# Fitting a nanobody to a patch of short helices and loops

How can a binder grip a surface that offers mostly small or nonpolar side chains, exposed backbone and only scattered charge? This site poses that problem on a twin-arginine translocation signal domain-containing protein from Gemmatimonadota.

Target sequence: MPIPSLSRRRFVATCAATLGAGLLPRAGRAAPSPHPTPRPGITGAKVLTHEQLADSPKLVPLFDGVRAIPQIVDGIRCNCGCASMTGYYSLLSCFEGDAMARACPICQGQARLVTRLHKEGKTLDEIRVAVDAQFG

Starting nanobody: QVQLQESGGGLVQAGGSLRLSCAASGIIFNPAFMAWYRQTPGKQRERIAIIFLGNTKFYVDSVKGRFTISRDDAKNTMYLQMNSLIPEDTAVYYCNLYQMHRRKFRFFWGRGTQVTVSS

Backbone model:
């Protein structure tokens, strides 16, 4: 577990915690930031369109899937560390603007899992559990 | 065990350049991404540059055009070329990678290197 040399405290909110380093499970024990609450009235309007994805046409179905369920995707933490960047709120944010999901396999994998489970009728809480189990 | 060690920090005058390196050791196999973060006293650590396996890169606005992230997978090393430095770039710089371990993705962090930009 890497530790910043000048920090009294490990980077817990976005990485594995080490308080009392011998007390917890080793892999995946990090206490990630909580899943965000979906913003009221959130829509897919800012999710990149097929025209904006002209250089990545194979991703269009994934972006379309995210656009269809913004109220679910906005309730999922992006495990690629996007929360530490200005302007990012949730996994939905990775599909808007510069759209890190064009390049990030974590954003893509989370979105594929989320959209599949939602199509299967899973609740947001069940989807969050699955995301934590795989991406953590 | 994956270990990350930054180097190349130091004192530089405004307008100058530095090149940071991050050497990874241990078993490095397929990181989902590698990134540079920085932290000033009293502030939260922020990610300023990220690079994915396909060599696609993203930067925060404050460094875009001045900083360039790159990776050399044969050497398990990531770089940050920092040009046109300004005093606001003064911070501890950390390298980071994110990779699969036992069916779960995990962050790994370096120890940090100080960059000080004097006017």
């Amino acid at each position: 577990m890497p530790i910043p040399s000048l920090s009294r405290r490990r980077f817990v909110a976005t990485c594995a915690a080490t308080l009392g380093a011998g007390l917890l499970p080793r892999a995946g024990r990090a206490a990630p930031s909580p899943h965000p609450t979906p913003r009221p009235g959130i829509t897919g309007a800012k999710v990149l369109t097929h025209e904006q994805l002209a250089d990545s046409p194979k991703l269009v179905p994934l972006f379309d899937g995210v656009r269809a369920i913004p109220q679910i995707v906005d309730g999922i933490r992006c495990n690629c560390g996007c929360a530490s960047m200005t302007g990012y709120y949730s996994l939905l944010s990775c599909f808007e603007g510069d759209a890190m999901a064009r390049a990030c396999p974590i954003c893509q994998g989370q979105a594929r899992l989320v959209t599949r489970l939602h199509k299967e009728g899973k609740t947001l809480d069940e989807i969050r559990v699955a995301v934590d189990a795989q991406f953590g | 065990q994956v270990q990350l060690q930054e180097s190349g920090g130091g004192l530089v005058q405004a307008g100058g350049s530095l090149r940071l390196s991050c050497a990874a050791s241990g078993i490095i196999f397929n990181p989902a991404f590698m990134a540079w973060y920085r932290q000033t006293p009293g502030k939260q650590r922020e990610r300023i540059a990220i690079i994915f396996l396909g060599n696609t890169k993203f930067y925060v606005d404050s460094v875009k055009g001045r900083f360039t992230i790159s990776r050399d997978d044969a050497k398990n090393t990531m770089y940050l070329q920092m040009n046109s430095l300004i005093p606001e770039d003064t911070a501890v710089y950390y390298c980071n990678l994110y990779q699969m371990h036992r069916r779960k993705f995990r962050f790994f962090w370096g120890r940090g290197t100080q960059v000080t930009v004097s006017s």

Numbering is sequential along each chain, not by an antibody scheme. Every structure and outcome here is a computed estimate, and nothing has been measured. Each trial mutates the nanobody and is compared with the parent sequence, the best design so far.

## Trial 1

What do p.Phe33Leu in CDR1 and p.Phe58His in CDR2 do? They are predicted to be deleterious. In the parent, Phe33 rests on target Cys80, while Phe58 covers target Asp98, Ala99, Met100 and Ala103. The variant cannot be placed reliably; lost nonpolar surface at either position could be responsible.

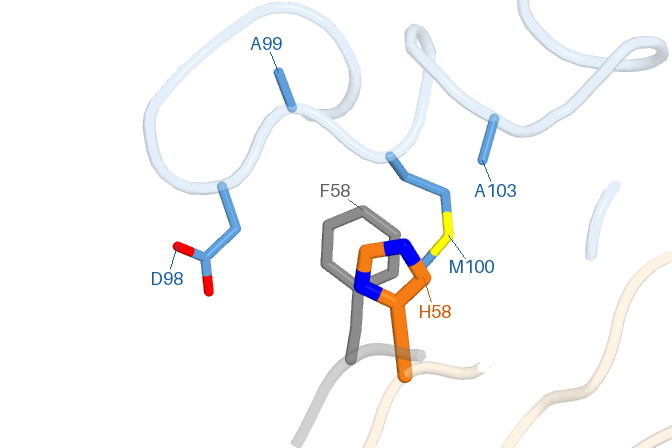
p.Phe58His beside target Asp98, Ala99, Met100 and Ala103, with the old side chain gray, the new one orange and target residues blue. In every panel, a dashed line is a polar contact in that particular model; the text goes by what most predictions agree on, which may be fewer bonds.

## Trial 2

How do p.Phe52Leu in CDR2 and p.Tyr98Phe in CDR3 fare? The variant ranks far lower, with no dependable pose. Phe52 normally lies against target Met100, Ala103, Cys104 and Pro105. Tyr98 meets target Asn79 and Ile106 and hydrogen-bonds to the target's Phe135 backbone. The mutations remove a ring and a hydroxyl, and their effects cannot be separated.

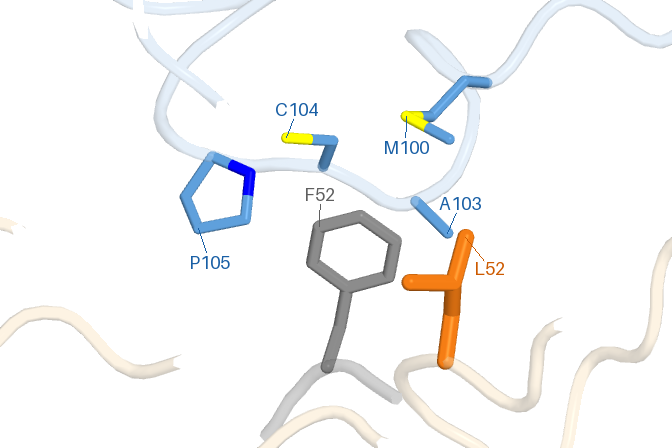
p.Phe52Leu with target Met100, Ala103, Cys104 and Pro105.

## Trial 3

What happens when p.Phe58Trp joins the CDR3 mutations p.Lys104Thr and p.Phe107Leu? The predicted effect is strongly negative. Shorter side chains replace Lys104, which touches target Gly136, and Phe107, which touches target Cys80. Tryptophan may also crowd Phe58's patch, but the placement is too uncertain to tell.

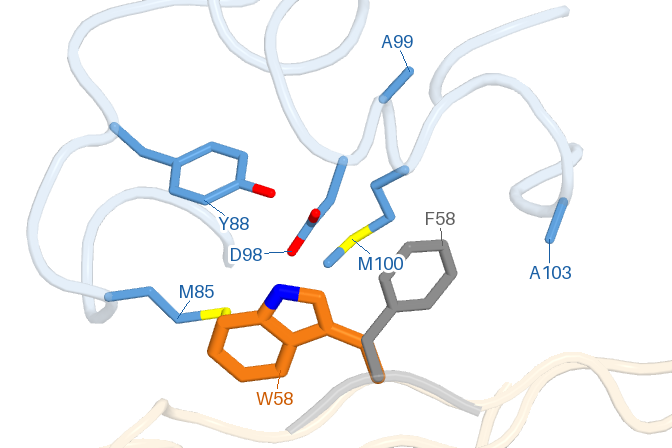
p.Phe58Trp, laid onto the parent's pose, near target Met85, Tyr88, Asp98 and Met100.

## Trial 4

What about p.Phe52Tyr, p.Arg106Asn and p.Phe107Leu? This set ranks much lower and yields no trustworthy complex. CDR3's Arg106 only grazes target Gly28, so likelier causes are the hydroxyl added to Phe52's nonpolar contact or the ring removed beside target Cys80.

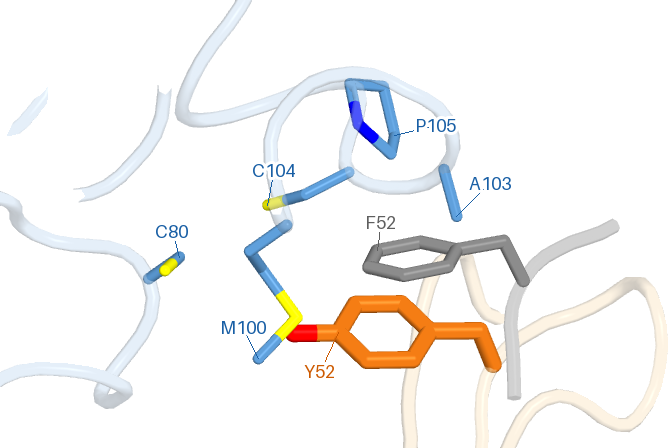
p.Phe52Tyr with target Cys80, Met100, Ala103, Cys104 and Pro105.

## Trial 5

How does p.Phe58Lys combine with p.Tyr98Leu? The pair is predicted to be highly deleterious. Lysine could in principle pair with target Asp98, but it gives up the flat ring over target Met100, and leucine lacks Tyr98's hydrogen-bonding group. No credible pose emerges.

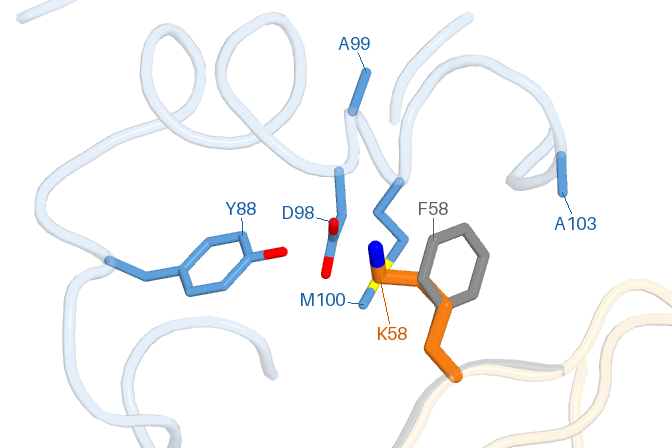
p.Phe58Lys, laid onto the parent's pose, near target Tyr88, Asp98 and Met100.

## Trial 6

And p.Phe58Val with p.Lys104Tyr? Their predicted effect is sharply negative, and the docking is unreliable. Valine stays nonpolar but may be too short to span Phe58's patch, while tyrosine replaces a flexible, charged side chain beside target Gly136.

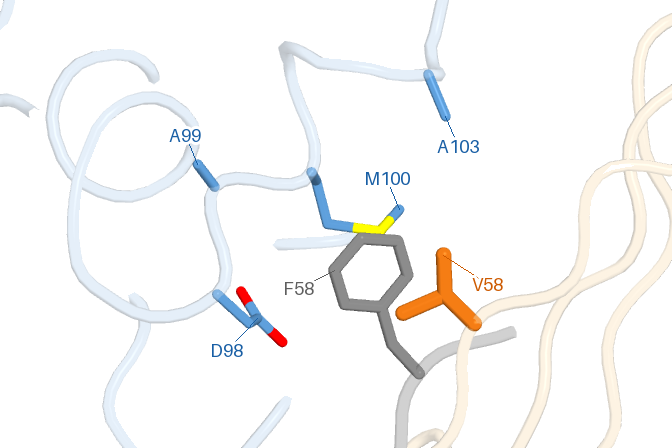
p.Phe58Val with target Asp98, Ala99, Met100 and Ala103.

## Trial 7

What follows from p.Phe52Leu with p.Phe105Lys in CDR3? The design ranks far lower. Phe105 sits against target Ile106 and Phe135, nonpolar partners that probably suit a charge poorly. Without a settled pose, leucine at binder position 52 remains equally suspect.

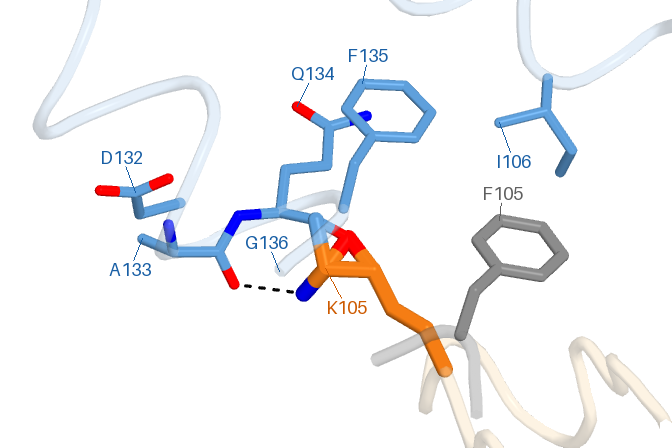
p.Phe105Lys near target Ile106 and the stretch from Asp132 to Gly136.

## Trial 8

How does p.Phe58Trp fare alongside p.Phe108Tyr in CDR3? The predicted effect is negative, and the placement is doubtful. Phe108 has no lasting target contact, which points toward tryptophan fitting poorly over target Met100, although an indirect effect on CDR3 is possible.

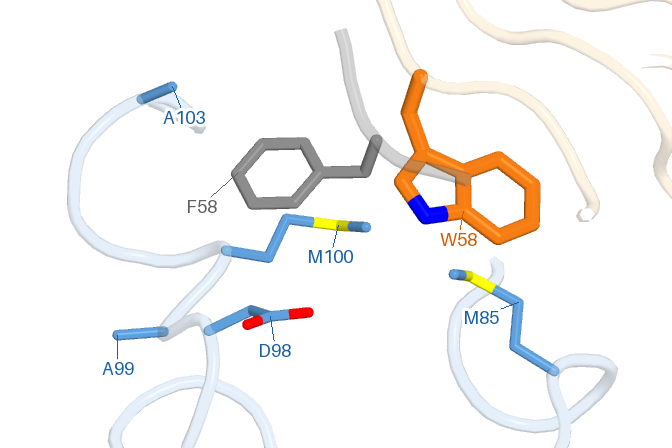
p.Phe58Trp with target Met85, Asp98, Ala99, Met100 and Ala103.

## Trial 9

What comes of p.Phe52Ser with p.Arg103Asn in CDR3? They are predicted to be deleterious, leaving the pose unresolved. Arg103 does not steadily engage the target, so the simpler inference is that small, polar serine cannot cover the surface beneath Phe52.

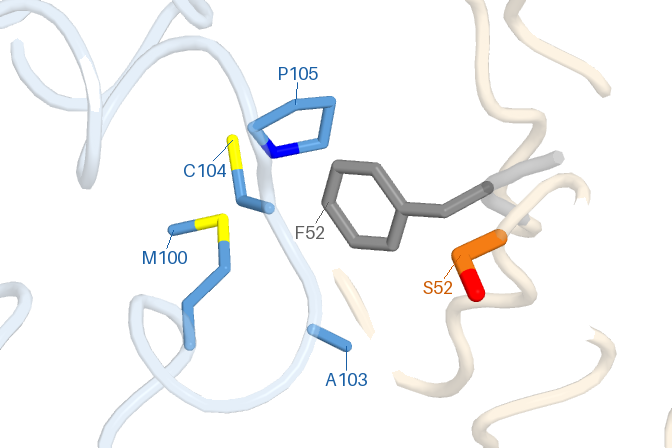
p.Phe52Ser with target Met100, Ala103, Cys104 and Pro105.

## Trial 10

What do the CDR3 mutations p.Met100Ile and p.Lys104Arg do? They are predicted to be beneficial, and both enter the parent sequence. The contacts do not explain why. Binder position 100 has no steady partner before or after, Arg104 gives up lysine's contact with target Gly136, and Tyr98 loses its hydrogen bond to target Phe135.

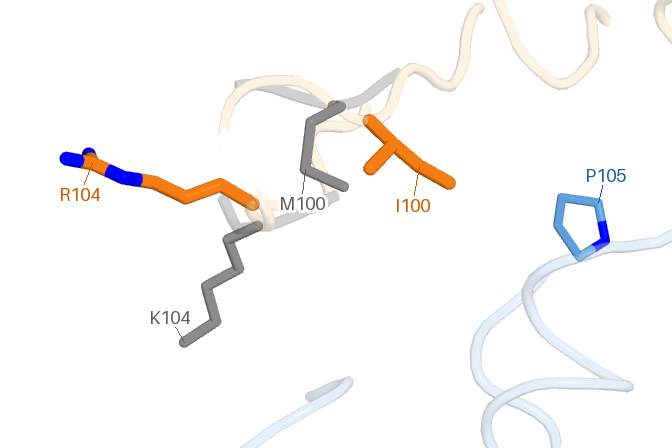
p.Lys104Arg and p.Met100Ile with target Pro105, the old binder laid onto the new pose.

## Trial 11

How do p.Phe52Met and p.Phe105Ser compare with this parent? They rank much lower, with no convincing placement. Flexible methionine may imitate Phe52 poorly against target Met100, Ala103 and Cys104, and serine offers little nonpolar surface to target Ile106 and Phe135.

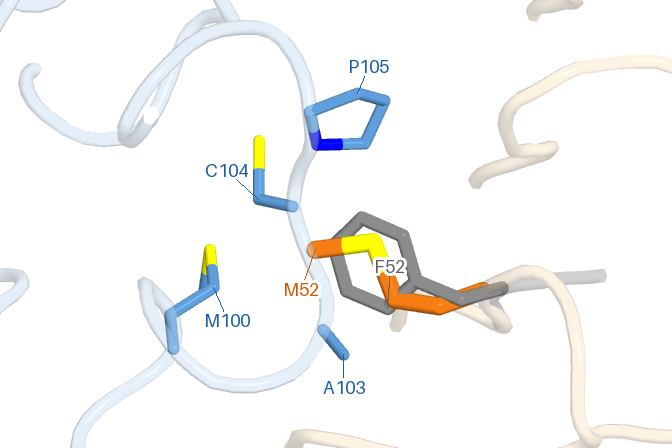
p.Phe52Met, laid onto the parent's pose, with target Met100, Ala103, Cys104 and Pro105.

## Trial 12

What about p.Tyr98Asn with p.Phe107Leu? The pair is predicted to be roughly neutral, so the parent stays. Tyr98's contact with target Ile106 disappears, as does Phe107's light touch on target Asn79 and Cys80. Both rings seem dispensable, though the binder also shifts, which complicates the comparison.

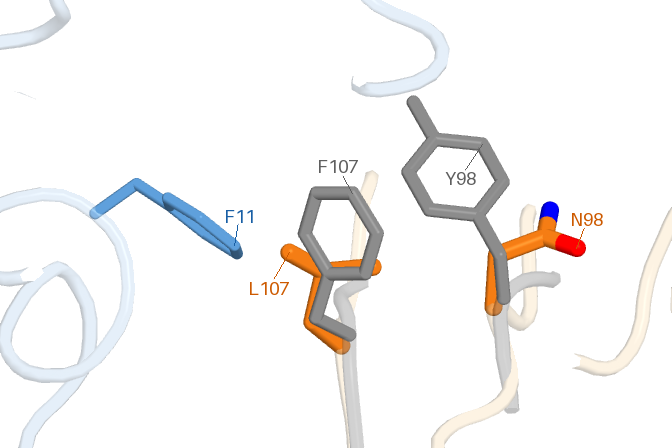
p.Tyr98Asn and p.Phe107Leu with target Phe11, the old binder laid onto the new pose.

## Trial 13

What happens with p.Phe33Lys and p.Tyr98Arg? The predicted effect is strongly negative. Positive charges replace the rings that meet target Cys80 and Ile106, respectively. Burying either charge could be costly, but no reliable structure is available to check.

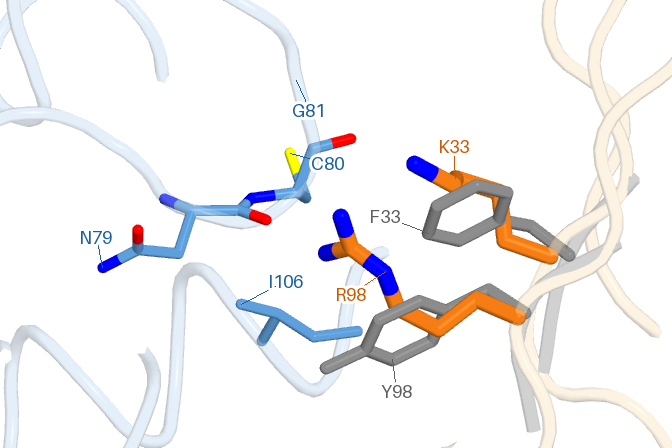
p.Tyr98Arg and p.Phe33Lys, laid onto the parent's pose, with target Asn79, Cys80, Gly81 and Ile106.

## Trial 14

How does p.Leu53Pro in CDR2 work with p.Tyr98Ile and p.Phe107His? The trio ranks far higher and becomes the parent sequence. Ile98 only brushes target Cys80 and Ile106, His107 lightly touches target Cys80, and binder position 53 still lacks a steady partner. Meanwhile, Phe33 trades target Cys80 for target Pro105. Smaller side chains or a stiffer CDR2 may improve the seating, but no single mutation can be credited.

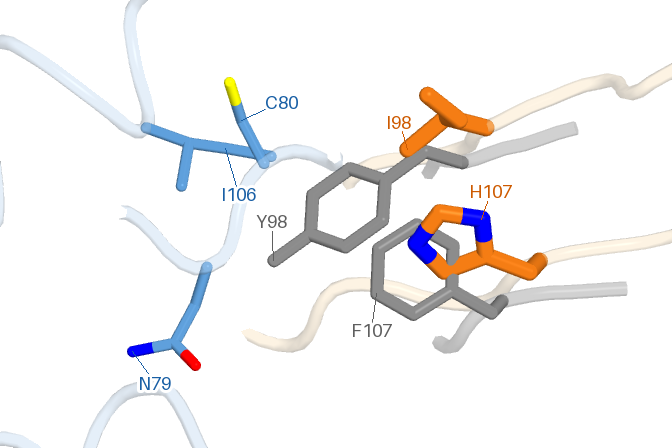
p.Tyr98Ile and p.Phe107His with target Asn79, Cys80 and Ile106.

## Trial 15

What do p.Phe33Met and p.Phe105Pro do? Their predicted effect is positive, and both are kept. Met33 preserves the contacts with target Pro105 and Ile106. The binder's Pro105 retains target Ile106 and Phe135 and adds target Asn79. New hydrogen bonds reach the target backbone, from Arg104 to Ala133 and Gly136, and from His107 to Asn79. Proline may hold CDR3 in a shape that permits them, though methionine could contribute.

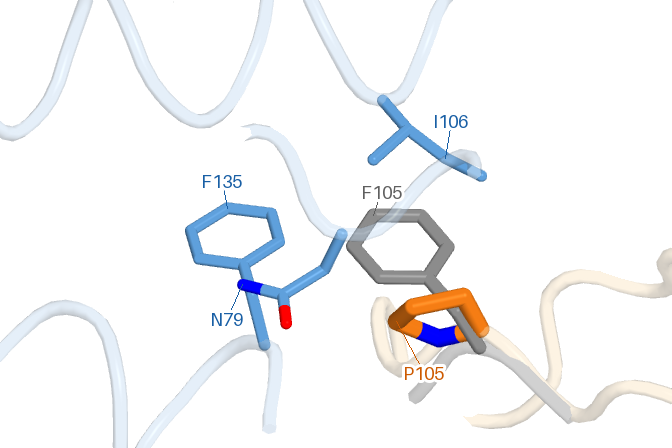
p.Phe105Pro with target Asn79, Ile106 and Phe135, the old binder laid onto the new pose.

## What this target wants

The best design combines the mutations of trials 10, 14 and 15. It ranks far above the start, and its interface is predicted with confidence.

Final nanobody: QVQLQESGGGLVQAGGSLRLSCAASGIIFNPAMMAWYRQTPGKQRERIAIIFPGNTKFYVDSVKGRFTISRDDAKNTMYLQMNSLIPEDTAVYYCNLIQIHRRRPRHFWGRGTQVTVSS

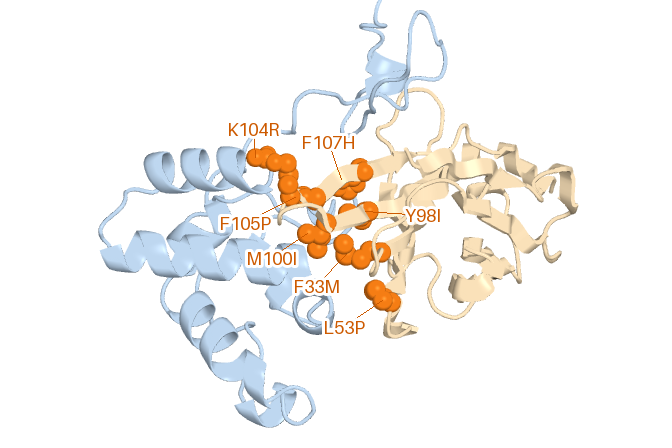
The final complex, with the target pale blue, the binder pale orange and side chains that differ from the start as orange spheres.

The predictions favor phenylalanine at binder positions 52 and 58, over target Met100 and helical Ala103. Every variant replacing either ranks lower, although each carries other mutations too. Around the target's helical Pro105, Ile106 and Phe135, they favor nonaromatic, nonpolar side chains: the binder's Met33, Ile100 and Pro105. Exposed target backbone suits hydrogen-bond donors such as Arg104 and His107.

The framework contributes too, though it is never varied. Arg47 hydrogen-bonds to the target backbone at Cys80 and Ser84, Glu46 to target Thr86, and Lys64 forms a salt bridge with target Asp98. Ile50 and Val60 rest on target Met100 and Met85, respectively.

The predictions argue against replacing the CDR2 phenylalanines and, more tentatively, against positive charge at binder positions 33, 98 and 105. They favor nonpolar cover over the helical patch, with polar partners for the backbone around it.